Q: The target is 4-hydroxy-4-methyl-2-oxoglutarate aldolase from Alteromonadales.

Target sequence: MLDILPDLFDQHAQQLQWLPIQWCDFGGVPTFYGEVQTVRCFEDNSRVKEVLAMPGRGRVLLVDGGGSLNRALLGDLIAQSAQDCGWAGVVILGAVRDVHALKGMSLGIKALGACPIKTQRKGIGELDCVLHIEGVAVNSGDYVYADRHGIAISSTAFHIDSEGAIKEW

Starting minibinder: MTKEEAKRLLMELRDNGTQEELSAAVERLKVEFGLNEVQAHLMKKAHRKGDKEWLAMLIEKALE

A: All structures and outcomes here come from computation, not from experiment.

Q: Is the mutant with glutamate in place of the binder's Asp51 a stronger binder than the starting design?

A: No, it is predicted to be weaker. Asp51 sits in a loop and forms a salt bridge with target Arg57. Glutamate keeps the charge, yet the mutant has no reliably modelled pose, so side-chain length may matter here.

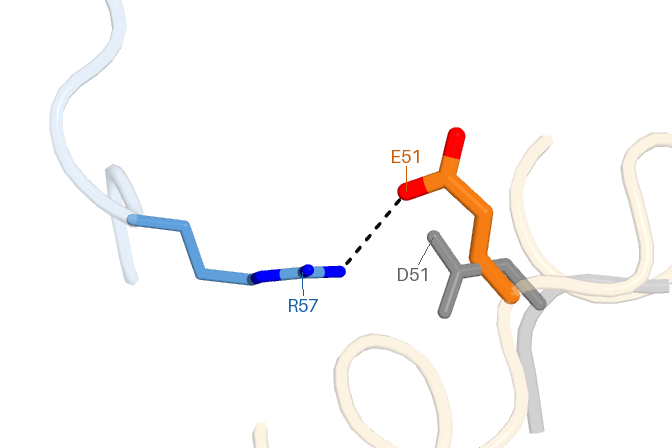
Glutamate in place of Asp51 near target Arg57, with the old side chain gray, the new one orange and target residues blue. Throughout, dashed lines are the polar contacts of just the one model drawn; the text counts only contacts that most of the models share.

Q: If the starting design acquires arginine in place of Lys49, which way does binding move?

A: Probably nowhere; the prediction stays flat. Either residue reaches from helix 3 to form a salt bridge with target Glu35, so the two positive side chains seem interchangeable. Lys49 stays.

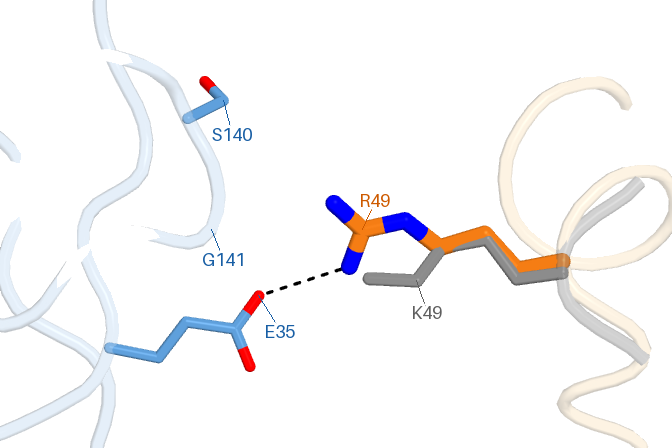
Arginine in place of Lys49, near target Glu35, Ser140 and Gly141.

Q: Is arginine in place of Lys45, with glutamate in place of Lys61, an upgrade?

A: No, it is a predicted downgrade. Lys45 in helix 3 forms a hydrogen bond with target Gln37 and a salt bridge with target Asp128, while Lys61 in helix 4 rests against target Pro55. The mutant's placement is uncertain, and neither substitution can be blamed alone.

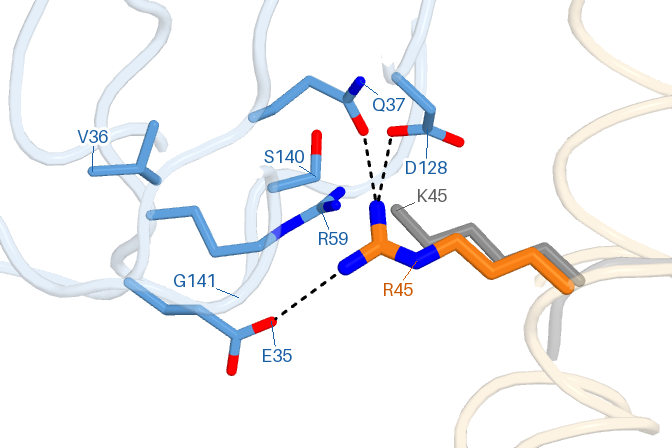
Arginine in place of Lys45, near target Glu35, Gln37, Arg59 and Asp128.

Q: Is leucine in place of Val38, with glutamine in place of Asp51, likely to make the binder stickier?

A: No, it is predicted to be far less sticky. Val38 in helix 3 nestles against target Glu50, Val51 and Leu127. The pair adds bulk there and removes the charge facing target Arg57. Either could hurt, and there is no dependable pose to tell which.

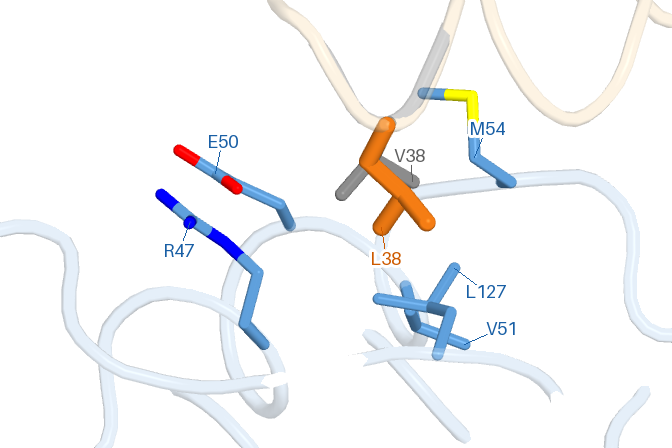
Leucine in place of Val38, overlaid on the earlier design's pose, near target Glu50, Val51 and Leu127.

Q: Would valine in place of Leu58 count as affinity maturation?

A: No, predicted affinity stays flat. Leu58 in helix 4 touches target Met54 and Pro55. Valine keeps only Met54, which the binder's Lys61 now also reaches. A smaller hydrophobic residue seems tolerated, but Leu58 is retained.

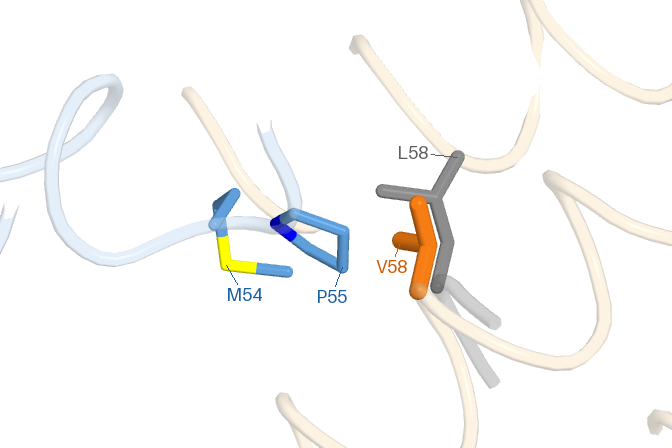
Valine in place of Leu58, near target Met54 and Pro55.

Q: Does arginine in place of Leu58 disrupt association with the target?

A: Yes, modelled association is severely disrupted, and no clear pose emerges. A long, charged side chain probably suits the nonpolar surface of target Met54 and Pro55 much less than leucine does.

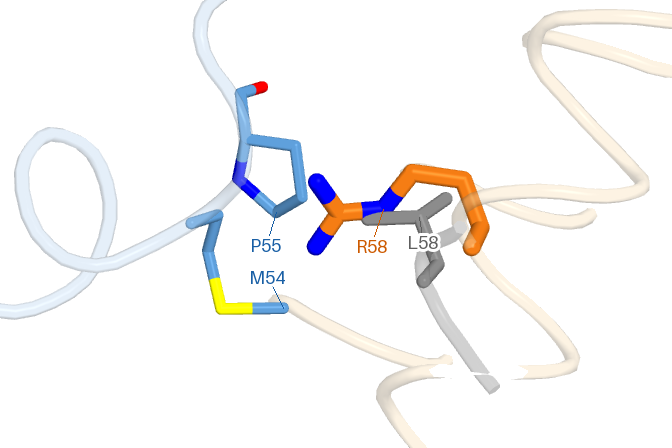
Arginine in place of Leu58, near target Met54 and Pro55.

Q: Does leucine in place of Val38, by itself, give a stronger binder?

A: No, a far weaker one is predicted, so this substitution is harmful even with Asp51 intact. The mutant cannot be placed reliably, but the space against target Glu50, Val51 and Leu127 may need valine's compact shape.

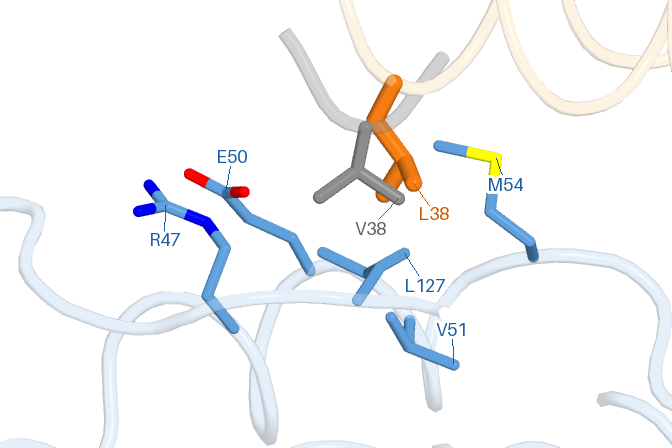
Leucine in place of Val38, near target Glu50, Val51 and Leu127.

Q: Suppose the binder takes isoleucine in place of Met57. Where does binding go?

A: Sharply downward, by prediction. Met57 in helix 4 lies against target Pro55 and Arg57. The new contacts are uncertain, but isoleucine, branched near the backbone, may be unable to follow that surface as flexible methionine does.

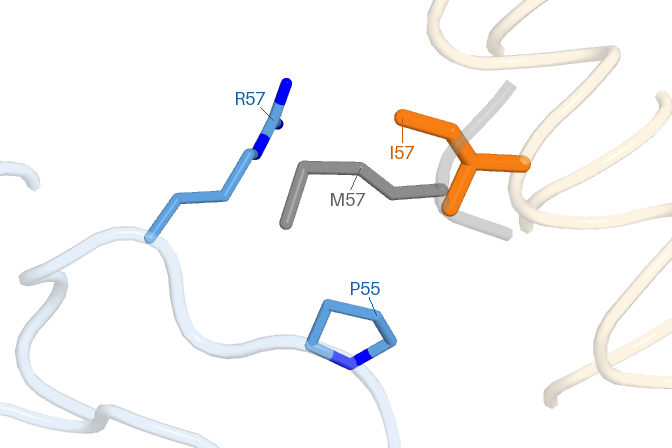
Isoleucine in place of Met57, near target Pro55 and Arg57.

Q: Is phenylalanine in place of Leu58 an upgrade?

A: No, it is a large predicted downgrade, with no trustworthy pose. Since valine is tolerated while arginine and phenylalanine are not, room beside target Met54 and Pro55 appears limited.

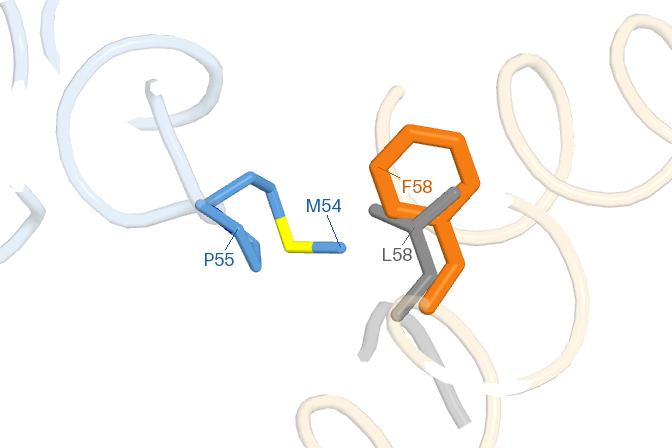
Phenylalanine in place of Leu58, near target Met54 and Pro55.

Q: Should phenylalanine in place of Glu53 make the binder stickier?

A: No, it is expected to be much less sticky. Glu53 in helix 4 only grazes target Arg57, and the mutant's pose is unresolved, so contacts do not explain so large a loss. Negative charge near that arginine may help.

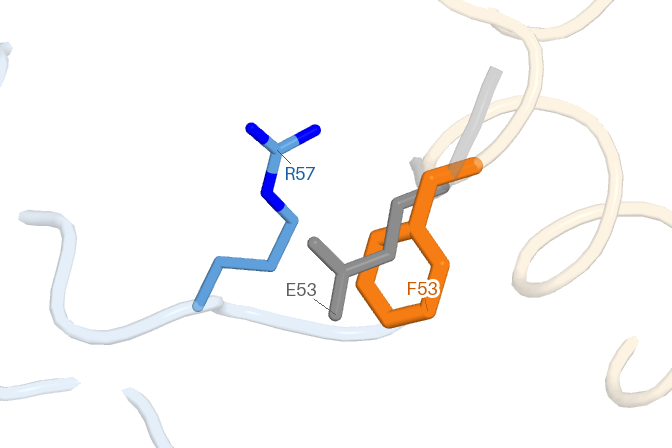
Phenylalanine in place of Glu53, near target Arg57.

Q: Does aspartate in place of Trp54 mature affinity?

A: No, it greatly erodes computed affinity. Trp54 in helix 4 lies against target Arg57 and Arg59, and the mutant finds no convincing pose. Aspartate offers those arginines an opposite charge, but apparently that cannot replace a broad aromatic face.

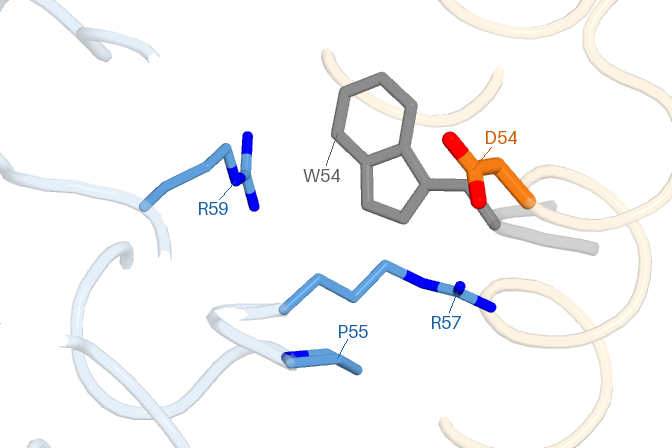
Aspartate in place of Trp54, near target Pro55, Arg57 and Arg59.

Q: Does leucine in place of Lys61 disrupt association?

A: No, predicted association is strongly promoted, and this becomes the best design so far. Where lysine touches target Pro55, leucine settles against target Met54, and the binder's Glu53 gains a salt bridge with target Arg57. An uncharged, hydrophobic residue plausibly suits this nonpolar patch better.

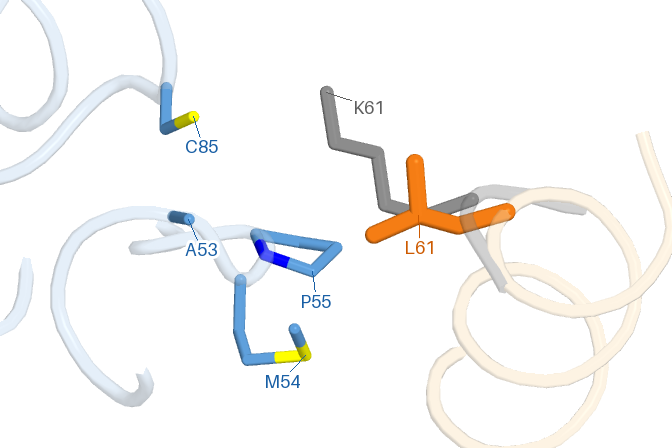
Leucine in place of Lys61, near target Ala53, Met54 and Pro55.

Q: With Leu61 kept, do glutamate in place of Asn36 and alanine in place of Leu42 give a stronger binder?

A: No, it is predicted to be far weaker. The binder's loop residue Asn36 touches target Glu50, and Leu42 in helix 3 covers target Met54 and Leu127. Charge repulsion and lost hydrophobic contact are both plausible, but the pose is uncertain and the effects cannot be separated.

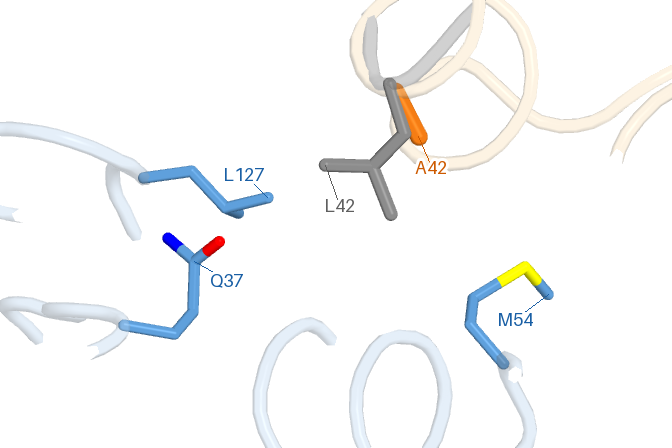
Alanine in place of Leu42, overlaid on the earlier design's pose, near target Gln37, Met54 and Leu127.

Q: If the best design so far acquires phenylalanine in place of Leu42, which way does binding move?

A: Upward, the prediction says, and Phe42 is carried forward. The ring keeps leucine's contacts with target Met54 and Leu127 and also reaches target Gln37 and Val51, suggesting that it fills space leucine leaves open.

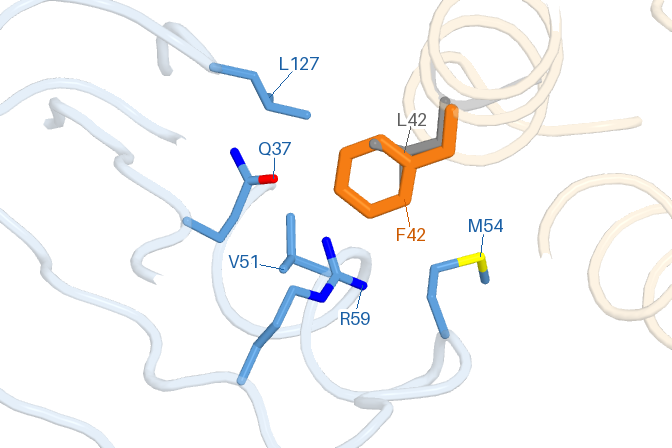
Phenylalanine in place of Leu42, near target Gln37, Val51, Met54 and Leu127.

Q: Is aspartate in place of Ser23, with tryptophan in place of Leu35, an upgrade?

A: Yes, it is a predicted upgrade, and both join the best design so far. Neither binder position, 23 in helix 2 or 35 in a loop, touches the target consistently before or after. Contacts leave the gain unexplained, and neither substitution can take sole credit.

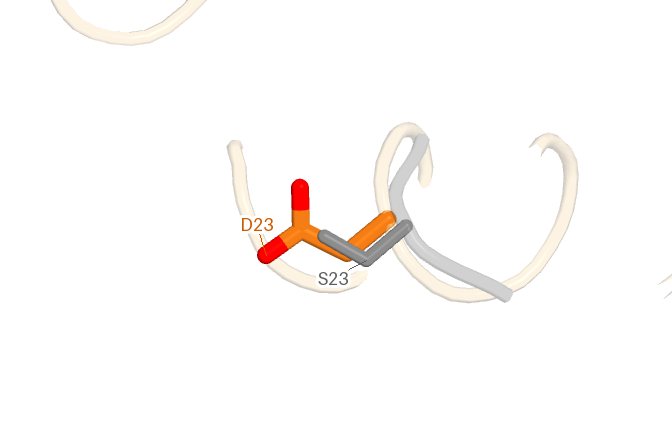
Aspartate in place of Ser23, with no target residue close enough to draw.

Q: Is serine in place of Phe42 likely to make this design stickier?

A: No, it is modelled as far less sticky. Small, polar serine gives up the ring's contacts and merely brushes target Met54. The binder's Gln39 also loses target Met54, and its Lys45 loses the hydrogen bond to target Gln37. New contacts elsewhere, including binder Glu37 against target Arg47, evidently do not compensate.

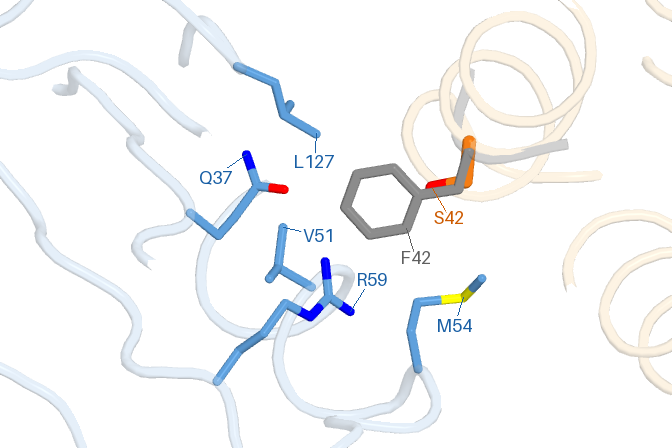
Serine in place of Phe42, near target Gln37, Val51, Met54 and Leu127.

Q: In the present design, would phenylalanine in place of Leu58 mature affinity?

A: No, predicted affinity again erodes sharply. Leucine here touches only target Pro55, while phenylalanine also reaches target Met54, but the binder's Met57 loses target Arg57. The ring may gain its contact by displacing its neighbor.

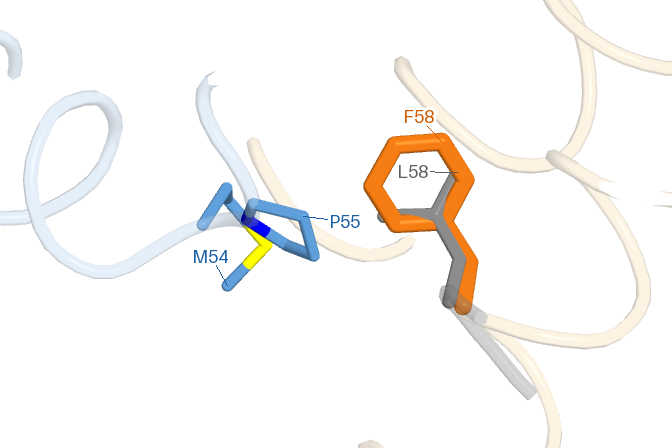
Phenylalanine in place of Leu58, near target Met54 and Pro55.

Q: Does glycine in place of Lys45 disrupt association?

A: Yes, severely, according to the prediction. The hydrogen bond to target Gln37 and the salt bridge with target Asp128 vanish, and the binder's Phe42 loses target Leu127. That seems to outweigh both removing a like charge near target Arg59 and new contacts from binder Trp54 and Leu61 to target Pro55. Glycine may also loosen the helix.

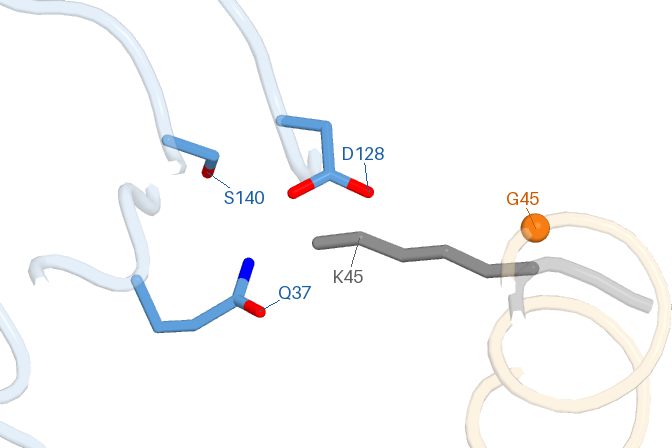
Glycine in place of Lys45, near target Gln37, Asp128 and Ser140.

Q: Is the mutant with aspartate in place of Glu12 and arginine in place of Lys45 a stronger binder?

A: No, it is predicted to be weaker. Binder position 12, in helix 1, has no lasting target contact either way. Arginine keeps lysine's contacts, stays near the like charge of target Arg59 and adds a salt bridge with target Glu35. These contacts do not explain the loss, and neither substitution is isolated.

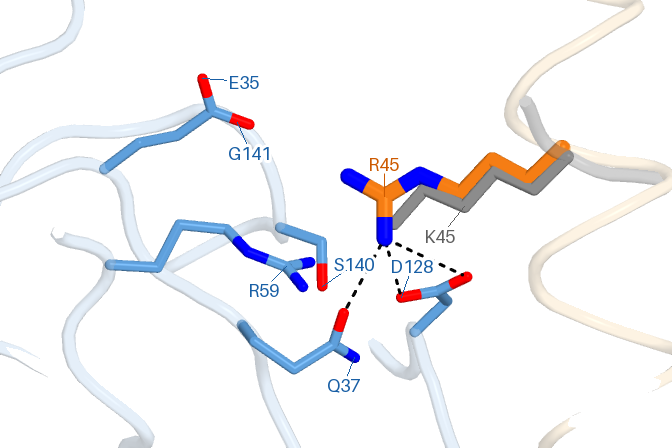
Arginine in place of Lys45, near target Glu35, Gln37, Arg59 and Asp128.

Q: Which design is best overall?

A: The one carrying Asp23, Trp35, Phe42 and Leu61. It is predicted to bind far better than the start, and its interface is modelled with confidence.

Final sequence: MTKEEAKRLLMELRDNGTQEELDAAVERLKVEFGWNEVQAHFMKKAHRKGDKEWLAMLIELALE

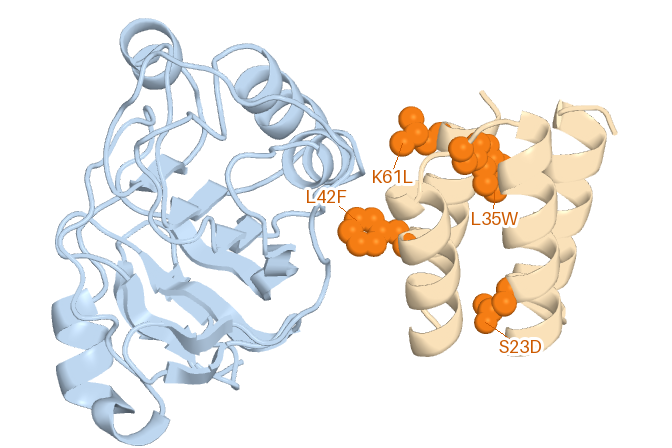
The whole final complex, with the target pale blue, the binder pale orange and side chains that differ from the start as orange spheres.

Q: What does this target want from a binder?

A: The predictions favor hydrophobic side chains on helices 3 and 4, sized to fit target Val51, Met54, Pro55 and Leu127. On the binder, that means an aromatic ring at 42, leucine at 61, compact valine at 38, flexible methionine at 57, and leucine or valine at 58.

Around that patch, they favor binder Lys45 for target Gln37 and Asp128, and binder Asp51 and Trp54 for target Arg57, with binder Glu53 kept nearby. The binder's His41 also contacts target Leu127 and Asp128, though no mutant tests it.

They argue against extra bulk at binder positions 38 and 58, isoleucine at 57, phenylalanine at 53, a longer acid at 51, and small replacements at 42, 45 or 54. Arginine at 45 appears only in unfavorable pairs, so its own effect remains uncertain.